The target is a helicase associated domain-containing protein from Streptomyces erythrochromogenes.

Target sequence: MNGRKRHLPRPPGETPAERRAALWDRNLGIAARYAAEHGHLHVPTGCIAEGLRLDAWLYRQRRAWRNGQLTPRQQAALTELGVAVEAPSASMQVPAAGDPG

Starting nanobody, numbered sequentially along the chain: EVQLVESGGGLVQAGGSLRLSCAASGSIFSISDMGWYRQAPGKQRVVVASISSDGRTIYSNSVKGRFTISRDNAKNTVYLQMNSLKPEDTAVYYCWLETSRPLTYWGQGTQVTVSS

This is the structural model for those sequences.
Amino acid sequence: MNGRKRHLPRPPGETPAERRAALWDRNLGIAARYAAEHGHLHVPTGCIAEGLRLDAWLYRQRRAWRNGQLTPRQQAALTELGVAVEAPSASMQVPAAGDPG
Amino acid sequence: EVQLVESGGGLVQAGGSLRLSCAASGSIFSISDMGWYRQAPGKQRVVVASISSDGRTIYSNSVKGRFTISRDNAKNTVYLQMNSLKPEDTAVYYCWLETSRPLTYWGQGTQVTVSS
């Protein structure tokens, strides 16, 4: 009845910031496995991978990157997966790191 | 608080080498990832390389094969070995690290100048 108890419970002692980082890393792993299986991250609209709306998640990462809201670790990880972002001048840019070559 | 101190920058001829170091000190609970960014005059700060706590590395395409990132976990220090330097590598190089909480810290930067 209450789905809240069936969601992945937070480990004892974990802060909200640690939980957000762990969830981000989990979602990155889903994207990485999709990329390994398909050879790209051009996911179709509505794509659900391992329970994640991967299309929506990737959209949010690109937007966060443009708005300067991703950490250097997060930017480097997305770069390795080939995520290309047209960054504004006020945010860090990873030119050509995700270039499909 | 965590403080980062970069060293090893300077002036070098094209084709030369430099080794950057960045040591972390202060209240460190756990470091997960460390890395380097650079900012050339009039350009945005961009990724150079990163290394995870288990040694997995990421390089930008512009430095792959020429630069090597490494870390010494006992000293909380990250290194960037820069070989075959080009004038295009001229920039201020910034180290960063992320703690397990997670918090991101940046160094003050070290200038690398590659003359042709």
């Amino acid at each position: 009845m209450n789905g809240r108890k069936r969601h992945l419970p937070r480990p004892p002692g974990e802060t909200p910031a640690e939980r957000r980082a762990a969830l981000w890393d989990r979602n990155l792993g889903i994207a990485a496995r999709y990329a390994a299986e398909h050879g790209h991250l051009h996911v179709p609209t509505g794509c659900i991978a391992e329970g994640l709306r991967l299309d929506a998640w990737l959209y949010r990462q690109r937007r966060a990157w443009r708005n300067g809201q991703l950490t250097p670790r997060q930017q480097a990880a997305l770069t390795e997966l080939g995520v290309a972002v047209e960054a504004p001048s006020a945010s860090m840019q990873v030119p050509a790191a995700g270039d499909p070559g | 608080e965590v403080q980062l101190v970069e060293s090893g920058g300077g002036l070098v001829q094209a084709g030369g080498s430099l080794r950057l170091s960045c040591a972390a000190s202060g209240s460190i609970f756990s470091i997960s990832d460390m890395g380097w960014y650079r900012q050339a005059p009039g350009k945005q700060r961009v990724v150079v390389a990163s290394i995870s706590s288990d040694g997995r590395t990421i390089y930008s395409n512009s430095v792959k094969g020429r630069f090597t990132i490494s870390r010494d976990n006992a000293k909380n220090t990250v290194y960037l070995q820069m070989n075959s330097l080009k004038p295009e590598d001229t920039a201020v190089y910034y180290c960063w690290l992320e703690t397990s909480r997670p918090l991101t810290y940046w160094g003050q930067g070290t200038q690398v100048t590659v003359s042709s």

Every structure and every shift in binding described here comes from computation, and none has been measured.

## S50M/E98D/R101H

The starting design is our first baseline. It has no reliably modelled position on the target, so we cannot say what its Ser50 in CDR2 or Glu98 and Arg101 in CDR3 touch. Does S50M/E98D/R101H tend to improve or spoil binding?

It is predicted to spoil it. The variant cannot be placed reliably either, leaving no contacts to explain why.

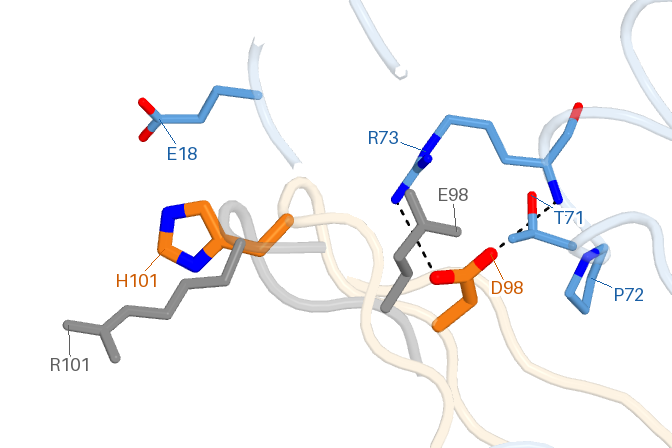
E98D and R101H near target Glu18, Thr71, Pro72 and Arg73, with old side chains grey, new ones orange and target residues blue. The close-ups each come from a single predicted structure, whose polar contacts are dashed; a bond that most other predictions lack is treated as absent in the text.

## R56K

The binder's Arg56, in CDR2, has no known partner. Should we prioritize R56K, which keeps the positive charge?

No, predicted binding falls. Lysine offers fewer hydrogen bonds than arginine, but with the docking still uncertain we cannot tell whether that matters.

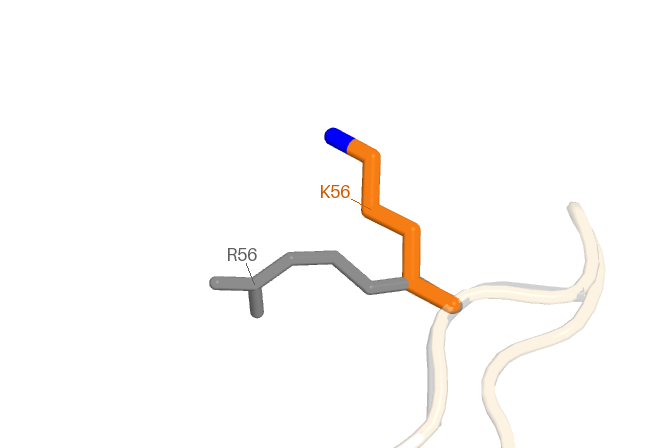
R56K, with the old binder overlaid on the new pose and no target residue close enough to draw.

## I58L/R101L/P102K

Binder residues Ile58 in CDR2 and Arg101 and Pro102 in CDR3 also lack assignable contacts. Is I58L/R101L/P102K favourable?

No, it is computed to be unfavourable. It moves a positive charge along CDR3 and removes proline's backbone restraint, but no trustworthy complex emerges to show which change matters.

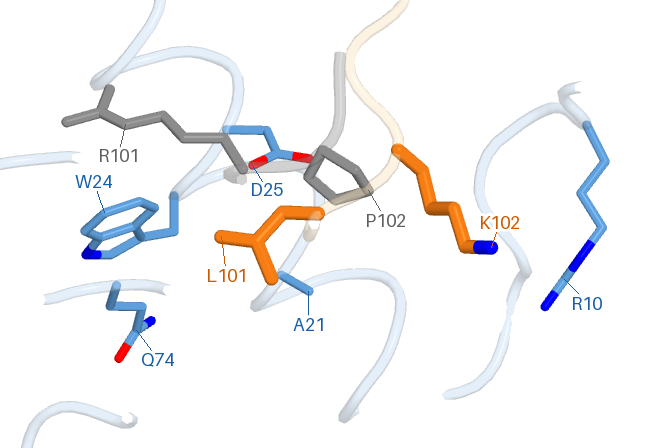
R101L and P102K near target Arg10, Ala21, Trp24, Asp25 and Gln74, with the old binder overlaid on the new pose.

## D33Q/R56Y/R101Y

D33Q/R56Y/R101Y removes a charge from each binding loop, at positions whose partners are unknown. Will that help or hurt?

It is expected to hurt. Tyrosine often serves antibody interfaces well, but this variant remains unplaced and its result unexplained.

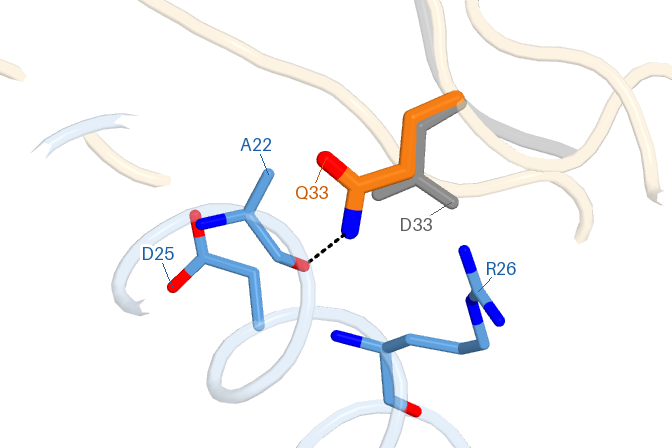
D33Q near target Ala22, Asp25 and Arg26, with the old binder overlaid on the new pose.

## S50A/I58T

S50A/I58T takes a hydroxyl from one CDR2 position and gives one to another, neither with established contacts. Is it worth making?

No, modelled binding drops, again without a dependable structure to interpret. The starting design remains the baseline.

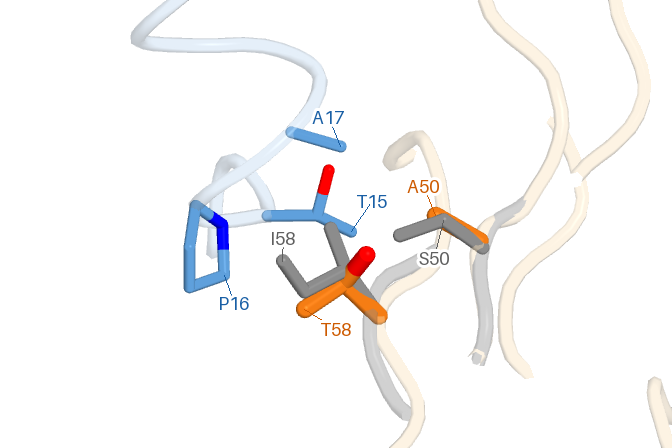
S50A and I58T near target Thr15, Pro16 and Ala17, with the old binder overlaid on the new pose.

## S100T/L103K

The binder's Ser100 and Leu103 lie in CDR3, with no identifiable partners. Would S100T/L103K be a favourable pair of changes?

Yes, the prediction is favourable, and this becomes the baseline. The nanobody now has a credible placement, in which its Thr100 brushes target Glu18 and Lys103 makes no lasting contact. So little direct contact suggests an effect on the loop's shape, though neither change can take the credit alone.

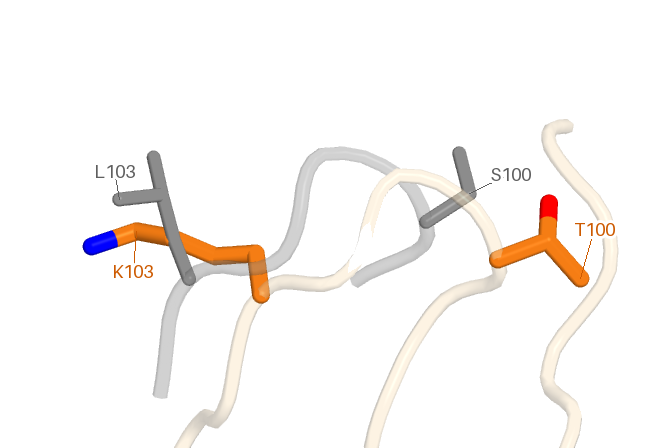
S100T and L103K, with no target residue close enough to draw.

## I31T/R56H/T104V

In this baseline, the binder's Ile31 in CDR1 has no stable partner, Arg56 grazes target Glu80, and Thr104 in CDR3 rests against target Pro72. Does I31T/R56H/T104V improve or spoil binding?

It improves predicted binding, and all three changes are carried forward. His56 hydrogen-bonds to Glu80, Val104 lies against both Thr71 and Pro72, and Thr31 makes no regular contact. The binder shifts too, bringing its Glu98 against target Thr71 and taking its Pro102 off Glu18.

Valine trades threonine's hydroxyl for a methyl, which plausibly suits the nonpolar proline ring. The histidine's hydrogen bond may help as well, but we cannot separate their contributions.

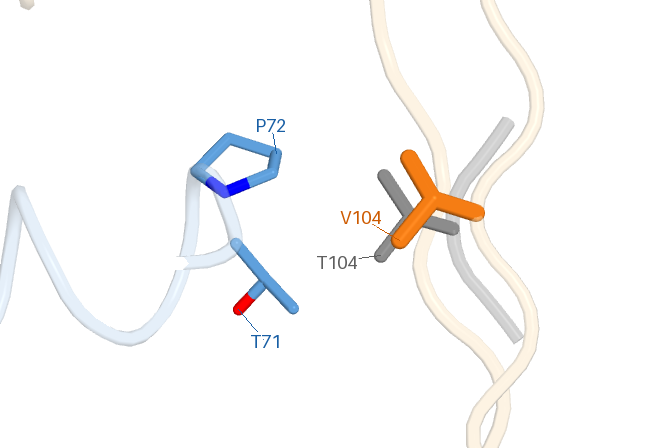
T104V beside target Thr71 and Pro72.

## T57G

The binder's Thr57, in CDR2, only skims target Glu80. Should we give priority to T57G, which removes its side chain?

No, computed binding falls sharply, and the binder loses its defined placement. So faint a contact hardly explains that. Glycine may instead loosen the backbone that positions the neighbouring His56 and Ile58.

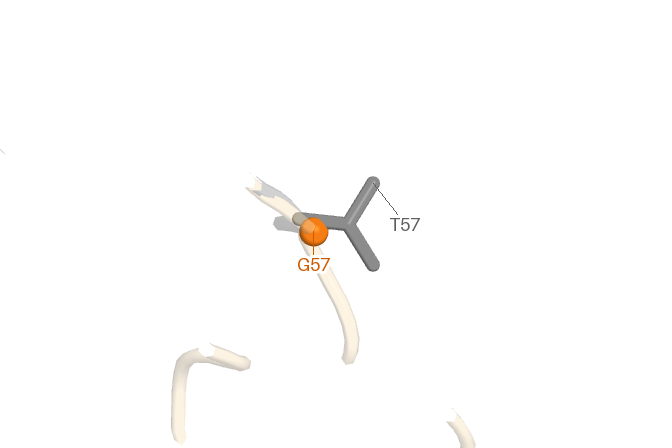
T57G overlaid on the earlier design's pose, with no target residue close enough to draw.

## R101F/P102M

The binder's Arg101 forms a salt bridge with target Glu18, and their backbones are hydrogen-bonded. Next to it, Pro102 nestles against target Ala17 and Ala21 on the same helix. Is R101F/P102M favourable?

No, it is predicted to be strongly unfavourable, and no reliable complex remains. Phenylalanine cannot pair with a carboxylate as arginine does, and methionine lacks proline's rigidity. Either loss could be responsible.

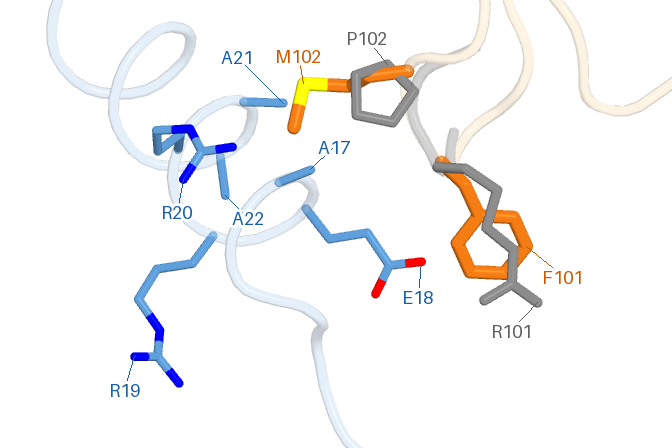
R101F and P102M overlaid on the earlier design's pose, beside the target stretch from Ala17 to Ala22.

## R101P

Now consider the binder's Arg101 alone, with its side-chain and backbone links to target Glu18. What does R101P do to binding?

It badly spoils predicted binding, and the docking becomes uncertain. Proline has neither a positive charge nor a backbone NH, and it restricts the loop. Losing the salt bridge is a likely part of the cost, although backbone distortion could also contribute.

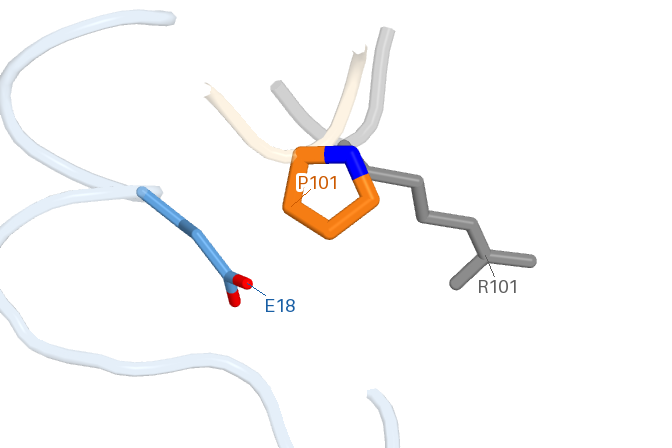
R101P beside target Glu18.

## D33T

The binder's Asp33, in CDR1, lies against target Arg73. Should we prioritize D33T, which removes a negative charge beside that arginine?

Yes, predicted binding rises greatly, and this variant becomes the baseline. Thr33 lies against Arg73 just as aspartate did, so the contacts do not explain the gain.

Notice, though, that Asp33 is not modelled in a salt bridge. A small neutral residue may be easier to bury there. The earlier D33Q also removed the charge, but it used a longer side chain and came with other changes in an unplaced binder.

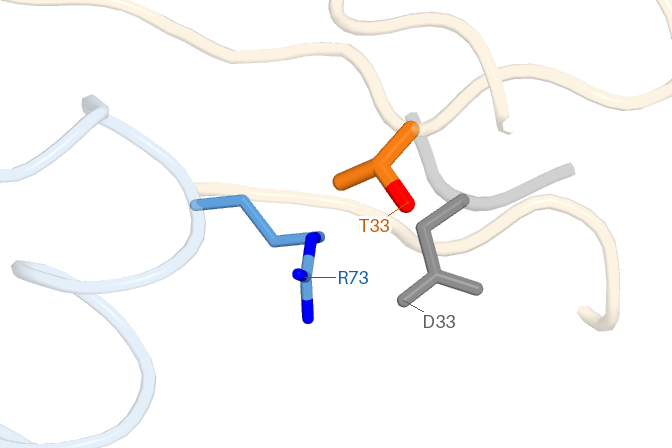
D33T beside target Arg73.

## P102A

Return to the binder's Pro102, seated on target Ala17 and Ala21. Is P102A, on its own, a favourable change?

No, it is computed to be highly unfavourable. Ala102 just reaches Ala21 and loses Ala17, and new packing between binder Arg101 and target Glu18 does not compensate. The target's small alanines probably leave a shallow surface that proline's ring covers better than a methyl group does.

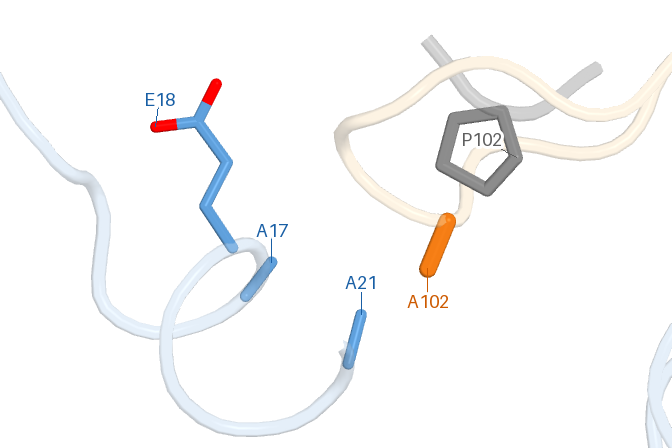
P102A beside target Ala17, Glu18 and Ala21.

## Y59R/P102G

The binder's Tyr59, in CDR2, lightly touches target Thr79, while Pro102 covers the two helix alanines. Does Y59R/P102G strengthen or weaken the complex?

It is expected to weaken it greatly. Arg59 finds no consistent partner, and Gly102 leaves both alanines, merely brushing target Thr71. Lost packing and a more flexible CDR3 would fit the P102A result, but Y59R may share the blame.

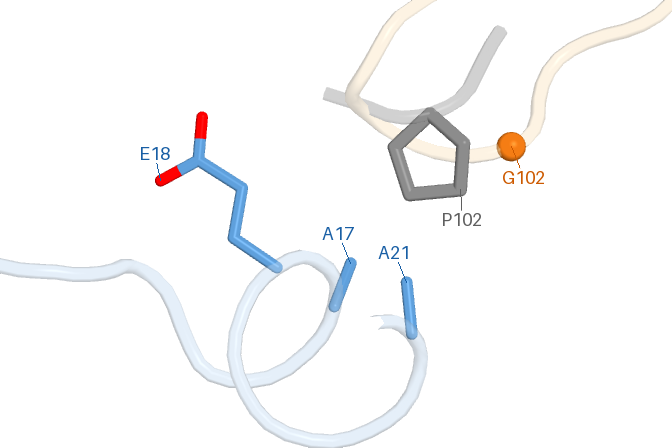
P102G beside target Ala17, Glu18 and Ala21.

## I58Y

The binder's Ile58 presses against Ala76 and Glu80, a turn apart on a target helix. Does the larger side chain of I58Y deserve priority?

No, modelled binding drops steeply, and the binder can no longer be placed with confidence. The site may need isoleucine's compact, branched shape. That would also fit the earlier leucine and threonine variants, though neither tested this position alone.

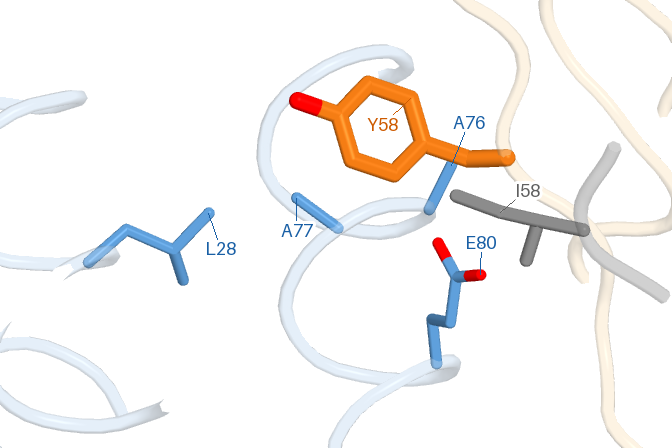
I58Y near target Leu28, Ala76, Ala77 and Glu80.

## S50T/H56K

In CDR2, the binder's Ser50 grazes target Ala76, and His56 hydrogen-bonds to Glu80. Would S50T/H56K be favourable?

No, the prediction is very unfavourable. Yet Thr50 makes fuller contact with Ala76 and Lys56 forms a salt bridge with Glu80, so the contacts alone would mislead us. An exposed salt bridge may barely repay the cost of shedding water, or threonine's extra methyl may crowd the interface. Lysine at 56 also lost to arginine earlier, which suggests that charge alone is not enough.

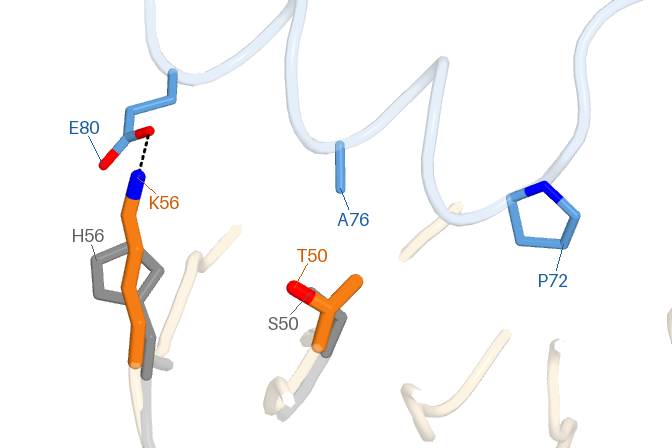
S50T and H56K near target Pro72, Ala76 and Glu80.

## R101F/P102S/V104A

In CDR3, Arg101 pairs with target Glu18, Pro102 sits on Ala17 and Ala21, and Val104 meets Thr71 and Pro72. Does R101F/P102S/V104A tend to help or harm binding?

It is predicted to harm it severely. Phe101 only skims Ala17 and Glu18, Ser102 has glancing contacts with Ala21, Thr71 and Arg73, and Ala104 keeps only Pro72.

The binder shifts and gains hydrogen bonds, from its Tyr37 to the target's Pro72 backbone and from its Thr100 to Glu18. These apparently cannot replace the salt bridge and close packing.

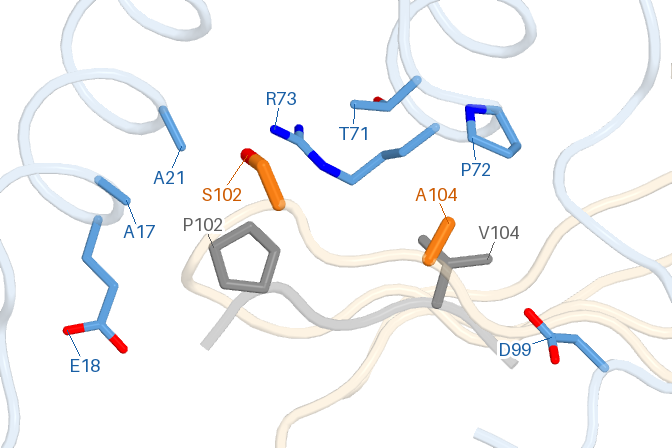
P102S and V104A near target Ala17, Glu18, Ala21, Thr71, Pro72 and Arg73.

## S50T/I58M/R101W

The binder's Ser50 brushes target Ala76, Ile58 rests on Ala76 and Glu80, and Arg101 is salt-bridged to Glu18. Should S50T/I58M/R101W be a priority?

No, computed binding falls heavily, and no convincing placement survives. Tryptophan removes the charge facing Glu18, while flexible methionine replaces a branched residue. Both are plausible costs, and S50T may add to them.

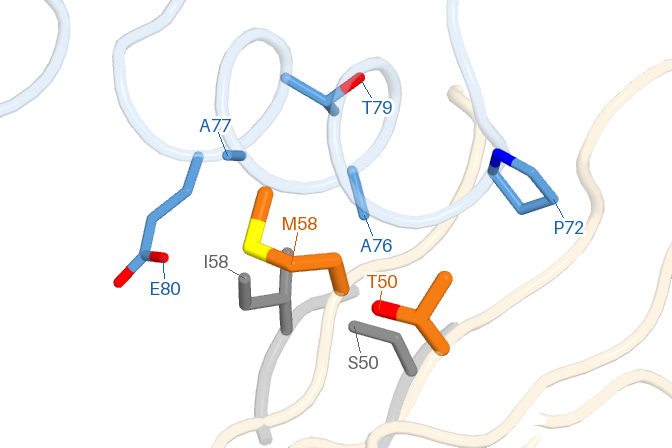
S50T and I58M near target Pro72, Ala76, Ala77, Thr79 and Glu80.

## P102V

Valine is close in size to the binder's Pro102, which contacts target Ala17 and Ala21. Is P102V favourable?

No, it is predicted to be unfavourable, though less so than alanine. Val102 lies against Glu18 and Ala21 but loses Ala17. Its nonpolar bulk probably restores some packing without reproducing proline's shape or backbone restraint.

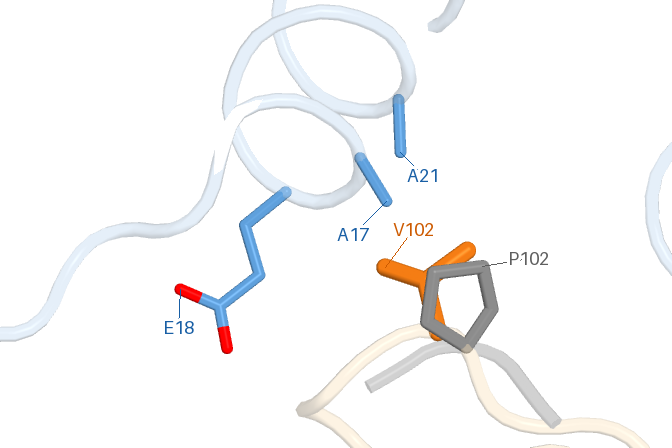
P102V beside target Ala17, Glu18 and Ala21.

## What the target wants

The best design carries I31T/D33T/R56H/S100T/L103K/T104V. It is predicted to bind far better than the start, with moderate confidence in the modelled interface.

Its sequence is: EVQLVESGGGLVQAGGSLRLSCAASGSIFSTSTMGWYRQAPGKQRVVVASISSDGHTIYSNSVKGRFTISRDNAKNTVYLQMNSLKPEDTAVYYCWLETTRPKVYWGQGTQVTVSS

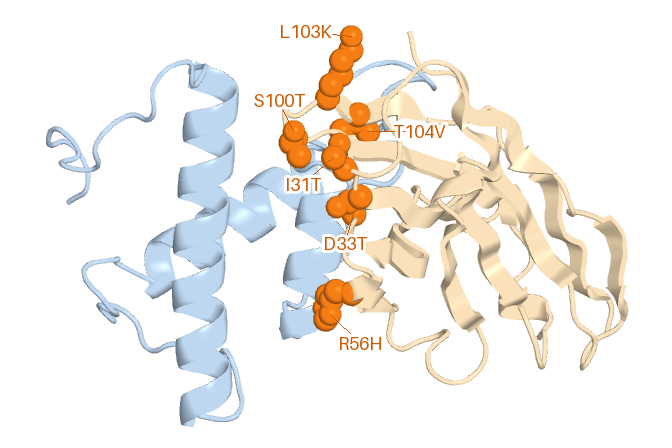
The whole final complex, with the target pale blue, the binder pale orange and side chains that differ from the start as orange spheres.

At the target helix bearing Ala17, Glu18 and Ala21, the predictions favour arginine at binder position 101 to pair with the glutamate, and proline at 102 to cover the alanines. At target Ala76 and Glu80, they favour a compact, hydrophobic Ile58 and a hydrogen-bonding His56, with Ser50 and Thr57 kept nearby.

Around target Thr71, Pro72 and Arg73, they favour a small, neutral Thr33, the only gain traced to a single change. The binder's Glu98 supplies hydrogen bonds and the salt bridge to Arg73, while its Trp96, Val104 and Trp106 provide nonpolar cover for Pro72.

Framework residues Tyr37 and Val47 meet target Gln75, the tyrosine through a hydrogen bond. Binder Gln44, Arg45 and Lys103 reach target Pro88, Val94 and Pro100 respectively, although none of these contacts is tested in isolation.

The predictions argue against glycine at binder position 57, tyrosine at 58, lysine at 56, uncharged replacements for Arg101 and every substitute tried for Pro102. They favour preserving close fit and loop shape over simply adding bulk or another charge pair.